Researcher: The target is the KTSC domain-containing protein from Luteibacter pinisoli, and the binder is a nanobody.

Target sequence: MMRERVDSSVMAAIGYDPDAQVMEVEFVSGAVYRYAPVSGALYARFRTASSLGQFFDAYIRDVVPFTRLV

Starting nanobody, the first parent: QVQLQESGGGLVQAGGSLRLSCAASGRTSGLSQMGWYRQAPGKERELVATILKGGNTAYADSVRGRFTIARDNAKNTVYLQMNSLNPEDTAVYYCNAQVRSRYSYDKYEYWGQGTQVTVSS

Modelled complex:
């Protein structure tokens, strides 16, 4: 999956596959996590949020199942 | 550190049921997601099921509808109810736990020692 760089103090890059409803988040530490399922609507709200970190904490971090990739 | 202790594995006939348990102890205050993975001989370790503290779950397609993951947050224990077992479910089942770091979004990952499940035909 191709990840795009983002402007965030905690996240380095975010990737999304709408068909699989899978999101990958690379953190500034270098760790990469896979989150699924992530709907297109949830992803759009995330990427348009004023703070990626605050949105992640509120709607993703302990809500969406994940696995560690790196 | 977090210690994970699995129990409940064993030998069962095809069509039978088993219930696995995994208790977490130690520094569990940041305990986030818990789950089960399995590894059959000669195969890569694969996700079976996960559950978040709030109760959201995910399952591998191969076990959906047959396995149920449940969690008792007060006991820091996760359970895997395995129904309609078939020989392809034979594997070592590993408990997995993810514990939050206070200073980053990284999580510390912990594994149990594994418990053998053998399904005879």
């Amino acid at each position: 999956m191709m990840r795009e760089r983002v402007d965030s103090s905690v996240m380095a890059a975010i990737g999304y596959d709408p068909d699989a409803q899978v999101m990958e988040v690379e953190f500034v530490s270098g760790a990469v996590y896979r989150y699924a399922p992530v709907s297109g609507a949830l992803y759009a709200r995330f990427r348009t949020a004023s703070s990626l970190g605050q949105f992640f904490d509120a709607y993703i971090r302990d809500v969406v199942p994940f696995t560690r990739l790196v | 550190q977090v210690q994970l202790q699995e129990s409940g594995g064993g030998l069962v006939q095809a069509g039978g049921s088993l219930r696995l348990s995994c208790a977490a102890s130690g520094r569990t205050s940041g305990l986030s997601q818990m789950g089960w993975y399995r590894q059959a001989p000669g195969k890569e370790r694969e996700l079976v099921a996960t559950i978040l503290k709030g109760g959201n779950t995910a399952y591998a397609d191969s076990v959906r509808g047959r396995f149920t993951i449940a969690r008792d947050n007060a006991k820091n224990t996760v359970y895997l109810q395995m129904n309609s077992l078939n020989p392809e479910d034979t594997a070592v089942y590993y408990c997995n736990a993810q514990v939050r770091s206070r200073y980053s979004y990284d999580k510390y990952e912990y594994w149990g020692q594994g418990t053998q499940v053998t399904v005879s035909s």

Every effect discussed here rests on an interface score computed by a structure prediction model, and the structures are computed too; nothing has been measured.

Counting positions straight along the chain, take the variant N56→F, in CDR2. The side chain of N56 hydrogen-bonds to the backbone of target V63. What does phenylalanine do there?

Modeller: This substitution is predicted to be harmful, so the parent stays. F56 has no confidently modelled position against the target. A likely reason is that phenylalanine is large and cannot replace the amide's hydrogen bond.

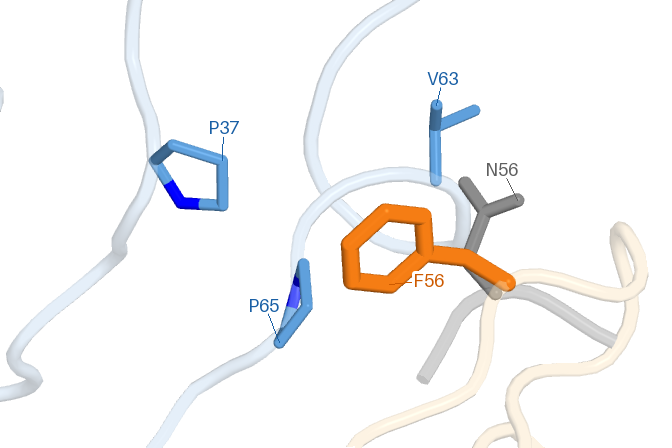
N56→F close-up, with the old side chain in gray, the new one in orange and target residues P37, V63 and P65 in blue. Each close-up shows one of several predicted models, with close polar atoms joined by dashes; the text follows the consensus of the predictions, so the two can differ.

Researcher: Next, K107→N in CDR3. K107 makes backbone hydrogen bonds to target Y33 and R68, and its side chain packs against target F66, with its positive charge close to target R61.

Modeller: The variant is superior by the score and becomes the new parent. N107 keeps both backbone hydrogen bonds and now packs against target Y33. Nearby, S104 gains a backbone hydrogen bond to target R61, and D106 comes to rest on target A31. The gain probably owes something to removing one positive charge from beside another.

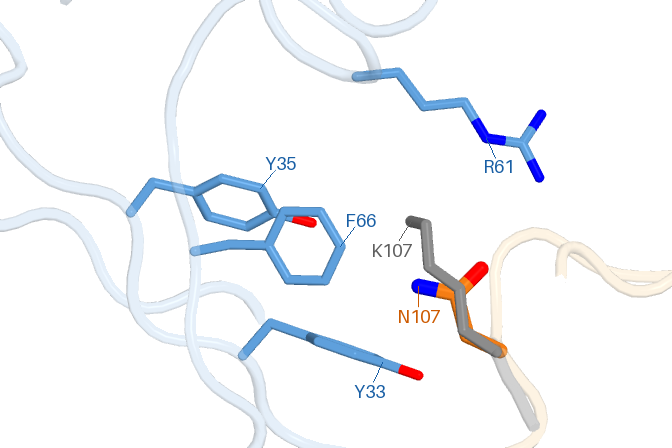
K107→N close-up, with target residues Y33, Y35, R61 and F66.

Researcher: Now two neighbours in CDR3 trade identities: Y105→D with D106→Y. In the parent, Y105 packs against target V10, F27, F56 and D57 and hydrogen-bonds to D57. D106 hydrogen-bonds to target S29 and Y33, packs on A31 and Y33, and forms a salt bridge with R68.

Modeller: By the score, the double variant is inferior, and the parent is kept. D105 reaches target V10 and F27 and pairs with the charge of R61, but Y106 only packs on Y33, and N107 loses its own packing there. Perhaps the new salt bridge doesn't repay the lost aromatic packing and the lost pairing with R68. The two substitutions can't be judged separately.

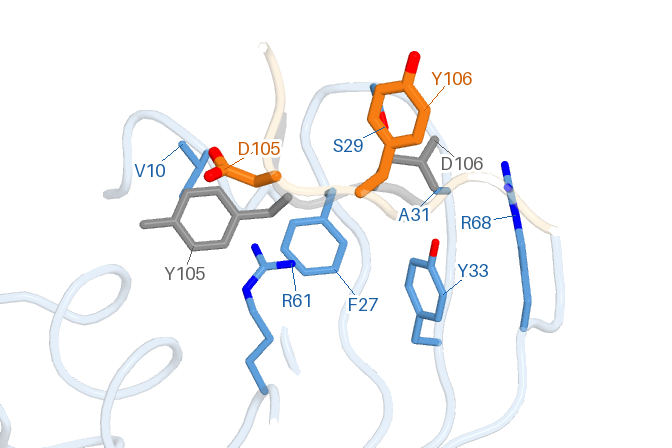
Y105→D and D106→Y close-up, with target residues V10, F27, S29, A31, Y33, R61 and R68.

Researcher: What about S101→D, also in CDR3? S101 has only marginal contact with target R61.

Modeller: It is predicted to be harmless, with no real change in score, so it isn't carried forward. D101 remains at the margin of R61, while N107 picks up a side-chain hydrogen bond to target Y33. The added negative charge is probably not engaged closely enough to matter.

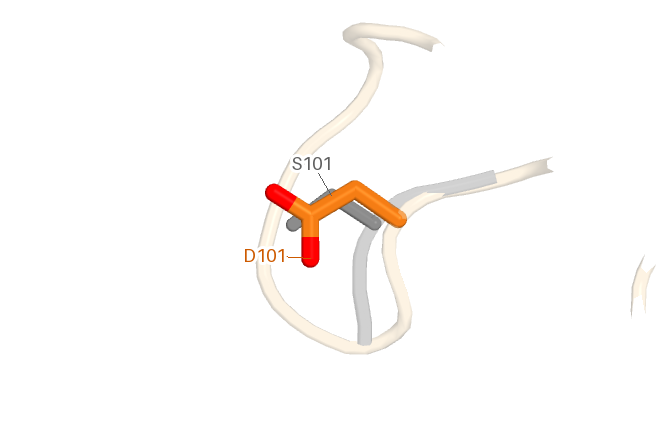
S101→D close-up; no target residue is close enough to be drawn.

Researcher: Back to CDR2, with N56→L. The parent still has the hydrogen bond from N56 to the backbone of V63.

Modeller: The leucine variant is inferior by the score, and the parent remains. L56 packs against target P65. Elsewhere, R100 gains a salt bridge with target D57, and Y105 touches G53 but gives up its hydrogen bond to D57. The greasy contact seems a poor exchange for the polar one that asparagine makes.

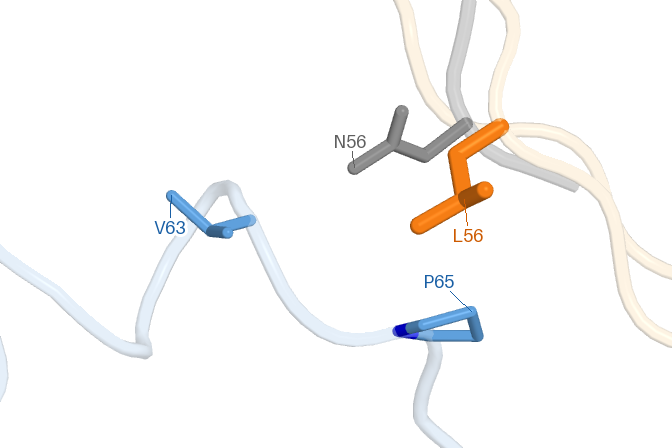
N56→L close-up, with target residues V63 and P65.

Researcher: Consider a pair, Q33→L in CDR1 and R100→Q in CDR3. Q33 packs on target F66 and hydrogen-bonds to its backbone. R100 forms a salt bridge with target D62 while lying against R61, a like charge.

Modeller: Together they are predicted to be very harmful, and the parent holds. Neither new side chain is placed with confidence. The pair removes a side chain able to hydrogen-bond at 33 and a positive charge at 100, either of which could plausibly hurt. This variant can't say which matters more.

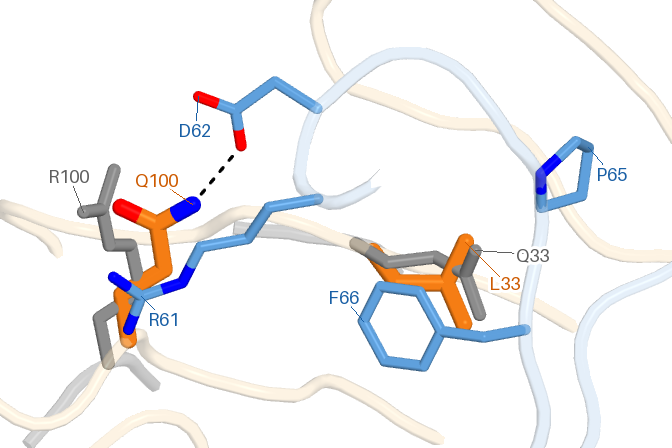
Q33→L and R100→Q close-up, with target residues R61, D62, P65 and F66.

Researcher: How does N107→I fare? N107 has its two backbone hydrogen bonds, to target Y33 and R68, and packs on Y33.

Modeller: Far inferior by the score; the parent is unchanged. The model gives I107 no reliable position. The old contacts don't fully explain so large a drop, since isoleucine also has a backbone that could bond. One possibility is that this spot favors a polar side chain.

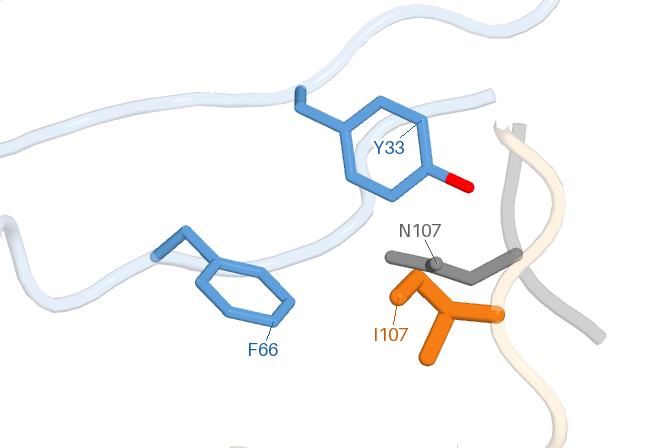
N107→I close-up, with target residues Y33 and F66.

Researcher: Another CDR3 pair: R100→D and Y105→H. R100 has its salt bridge with target D62, and Y105 covers V10, F27, F56 and D57, with a hydrogen bond to D57.

Modeller: This variant is predicted to be strongly harmful, and the parent stays in place. Neither D100 nor H105 has a trustworthy modelled contact. Putting a negative charge where R100 met the negative D62 is a likely problem, though the histidine may contribute as well.

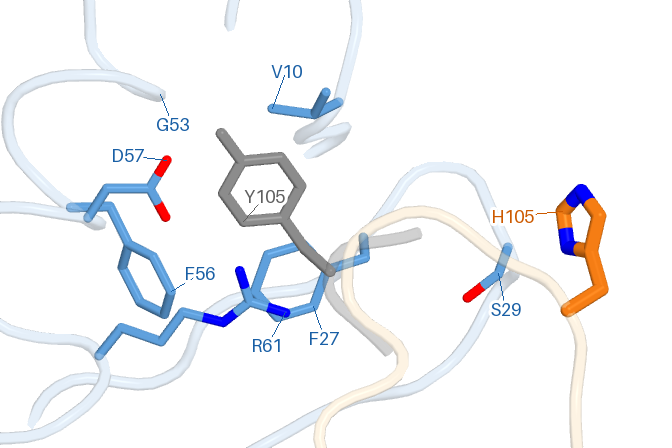
R100→D and Y105→H variant laid onto the earlier pose, showing Y105→H with target residues V10, F27, S29, G53, F56, D57 and R61.

Researcher: Then Q33→F alone. Q33 still packs on target F66 and hydrogen-bonds to its backbone. Could an aromatic ring serve against F66?

Modeller: By the score it is far inferior, so Q33 remains in the parent. F33 gets no confident placement. Phenylalanine can't form the side-chain hydrogen bond that glutamine makes, and that loss is the simplest explanation.

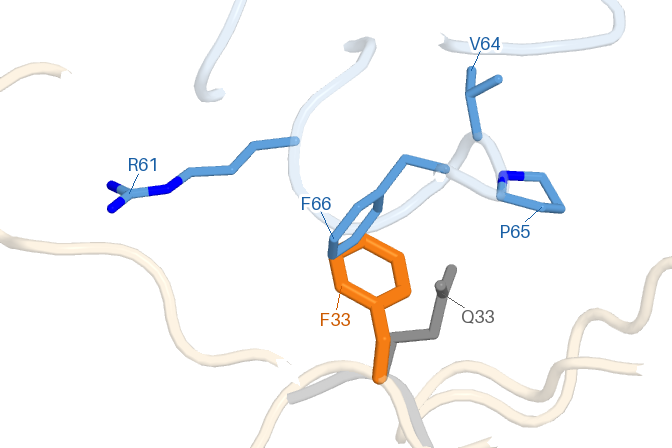
Q33→F variant laid onto the earlier pose, with target residues R61, V64, P65 and F66.

Researcher: Try R100→K with S104→F. R100 is salt-bridged to target D62 and packs on R61; S104 has a backbone hydrogen bond to R61.

Modeller: The pair is predicted to be helpful, and both substitutions enter the new parent. K100 keeps the salt bridge and the packing, and F104 keeps the backbone hydrogen bond. Y105 gains contact with target G53 and a backbone hydrogen bond to R61. Lysine preserves the charge that D62 can pair with, but the benefit can't be divided between the two changes.

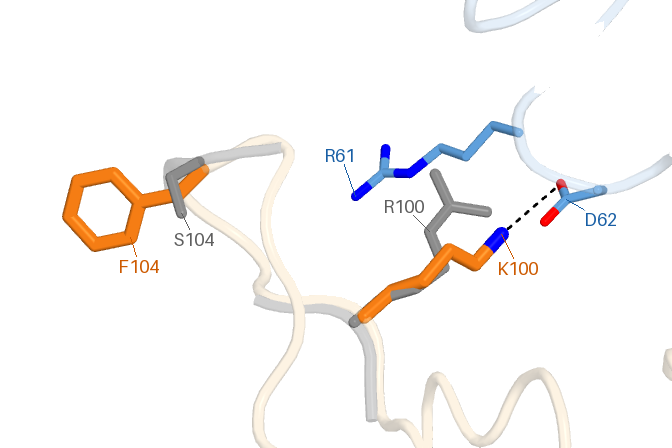
R100→K and S104→F close-up, with target residues R61 and D62.

Researcher: Next, S101→H and D106→S. S101 only grazes target R61. D106 now hydrogen-bonds to target S29 and packs on A31 and Y33.

Modeller: Predicted to be harmless: the score hardly moves, and the parent is retained. H101 still only grazes R61, and S106 keeps the packing on Y33 but not the hydrogen bond to S29 or the contact with A31. The contacts don't show why that loss costs so little.

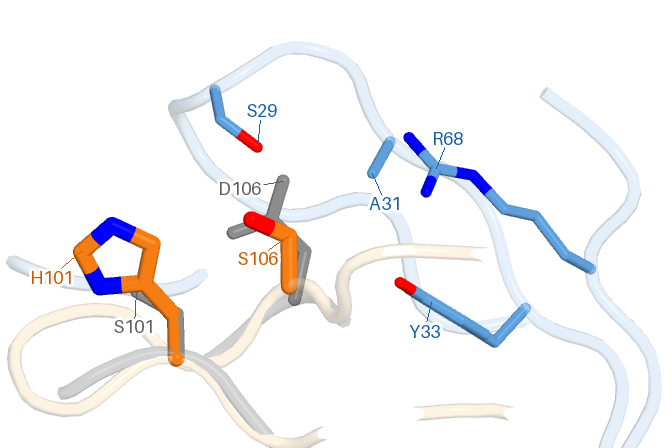
S101→H and D106→S close-up, with target residues S29, A31, Y33 and R68.

Researcher: And E109→Y, near the end of CDR3? E109 packs on target R68.

Modeller: The tyrosine variant is inferior by the score, leaving the parent as it was. Y109 also packs on R68, while D106 gains a hydrogen bond to Y33 and a salt bridge with R68 but loses its packing on Y33. A plausible cost is the loss of glutamate's negative charge beside a positive residue.

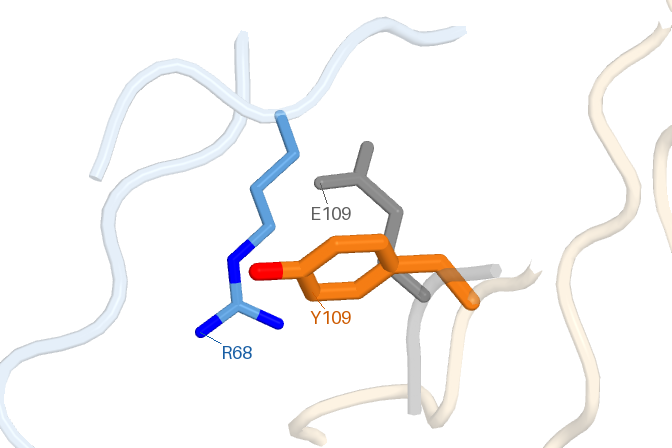
E109→Y close-up, with target residue R68.

Researcher: Now Y105→G. In the current parent Y105 packs on target V10, F27, G53, F56 and D57, hydrogen-bonds to D57, and makes a backbone hydrogen bond to R61. Glycine has no side chain to do any of that.

Modeller: Even so, the variant is superior by the score and is the new parent. G105 has only slight contact with the target, but F104 now packs on V10 and F27. There are costs: F104 loses its backbone hydrogen bond to R61, D106 loses its packing on Y33, and K100 sits closer to the like charge of R61. Removing the bulky tyrosine may let phenylalanine use this greasy surface instead.

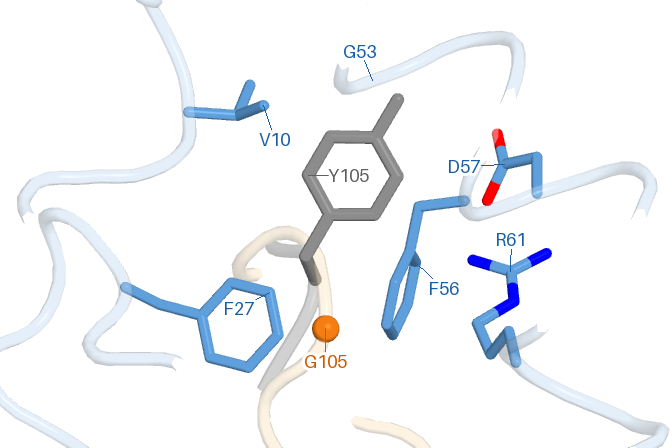
Y105→G close-up, with target residues V10, F27, G53, F56, D57 and R61.

Researcher: What of S32→Q in CDR1 with K100→E? S32 lightly touches target D62 and F66, and K100 is salt-bridged to D62.

Modeller: Predicted to be very harmful, so neither is adopted. Both new residues lack a confident position. Glutamate would set a negative charge against D62, the likelier fault, although Q32 isn't cleared by this test.

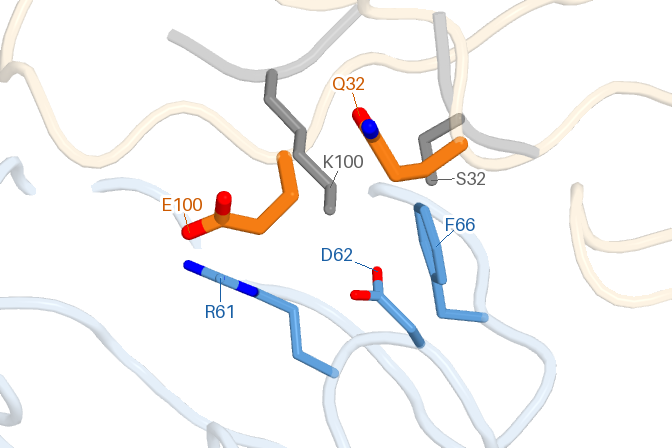
S32→Q and K100→E variant laid onto the earlier pose, with target residues R61, D62 and F66.

Researcher: Another pair: S32→E and F104→Y. S32 has those same light contacts, and F104 packs on target V10, F27, G53, F56 and D57.

Modeller: This one is far inferior by the score, and the parent stands. E32 packs on F66 but lies near the like charge of D62. Y104 hydrogen-bonds to the backbone of G53 and keeps V10, G53 and D57, yet loses F27 and F56. N56 gains packing on P65, and N107 loses a hydrogen bond to Y33. Repulsion at D62 and weaker greasy packing may both contribute.

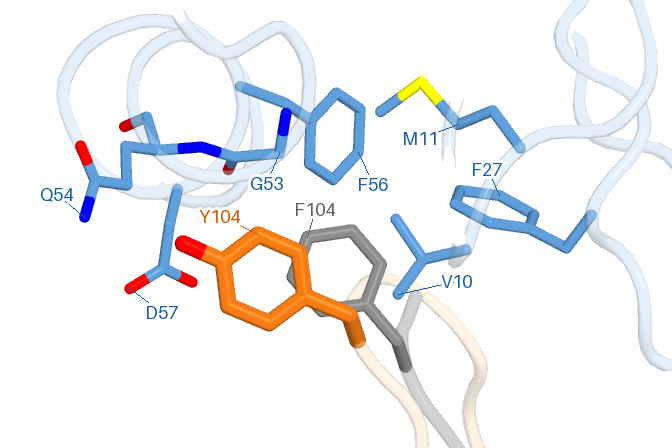
F104→Y close-up from the variant that also carries S32→E, with target residues V10, M11, F27, G53, Q54, F56 and D57.

Researcher: N56→W together with F104→T? N56 holds the backbone of target V63, and F104 fills the same greasy patch.

Modeller: The combination is predicted to be severely harmful; the parent is kept. Neither W56 nor T104 is confidently placed. The tryptophan lacks asparagine's amide, and the small, polar threonine offers far less greasy surface, but their shares can't be separated.

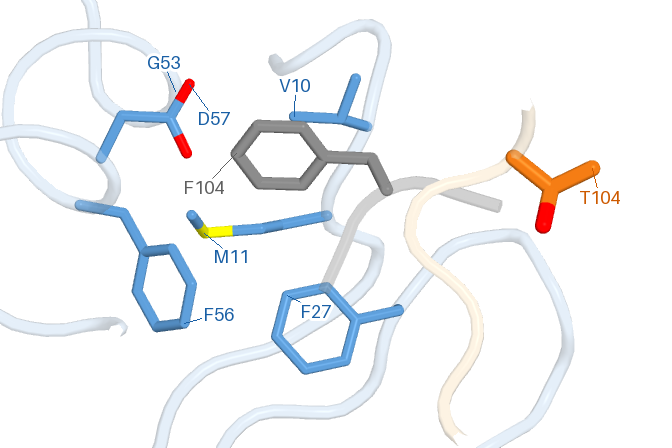
F104→T, from the variant that also carries N56→W, laid onto the earlier pose with target residues V10, M11, F27, G53, F56 and D57.

Researcher: Finally for CDR2, N56→A, which removes the amide that bonds to V63 without adding bulk.

Modeller: It is inferior by the score, so N56 stays. A56 packs on target P65, but it can't make the side-chain hydrogen bond. That fits the idea that the amide itself is useful here.

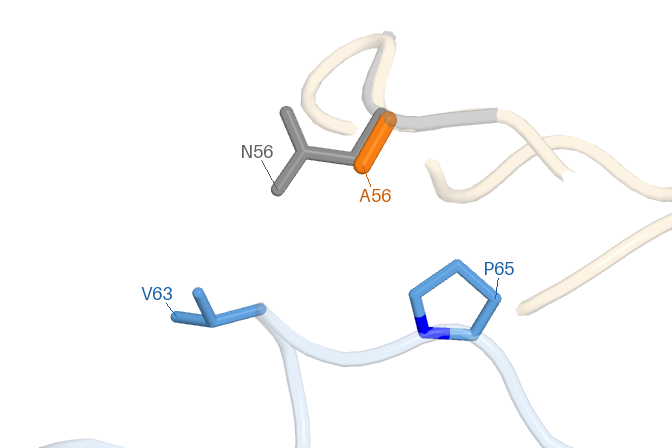
N56→A close-up, with target residues V63 and P65.

Researcher: Which design comes out best overall?

Modeller: The parent set by Y105→G. It carries K107→N, R100→K, S104→F and Y105→G, and is predicted to be far superior to the starting nanobody, with a confidently modelled interface.

Final nanobody: QVQLQESGGGLVQAGGSLRLSCAASGRTSGLSQMGWYRQAPGKERELVATILKGGNTAYADSVRGRFTIARDNAKNTVYLQMNSLNPEDTAVYYCNAQVKSRYFGDNYEYWGQGTQVTVSS

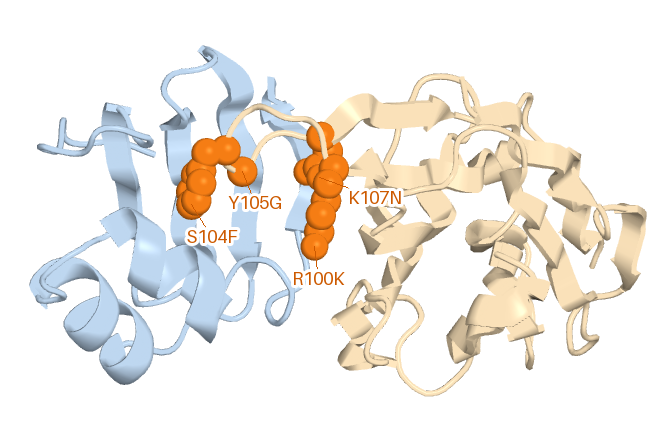
The whole final complex, with the target in pale blue, the binder in pale orange and the side chains that differ from the start as orange spheres.

Researcher: What does this target want from a binder?

Modeller: The predictions favor hydrogen-bonding side chains at two places. Position 56 wants asparagine, for the backbone of V63: phenylalanine, leucine and alanine each score worse alone. Position 33 wants glutamine, for the backbone of F66; phenylalanine alone is strongly disfavored, and leucine fails in a pair.

Position 100 appears to need a positive charge facing D62. Lysine serves in the best design, while glutamine, aspartate and glutamate all appear in failed pairs, so that lesson is likely rather than isolated. Acidic residues near D62 look risky, at position 32 as well.

At 104, phenylalanine suits the greasy patch of V10, F27 and F56 once glycine at 105 leaves that surface to it. Tyrosine and threonine at 104 were tried only alongside other changes, so their own cost is uncertain.

At 107, asparagine beats lysine near R61, and isoleucine is to be avoided. At 109, glutamate is preferred over tyrosine beside R68. D106 also pairs with R68 in the final model, but its importance is unsettled, because serine there was tolerated in an earlier parent alongside another change. Position 101 seems to matter little.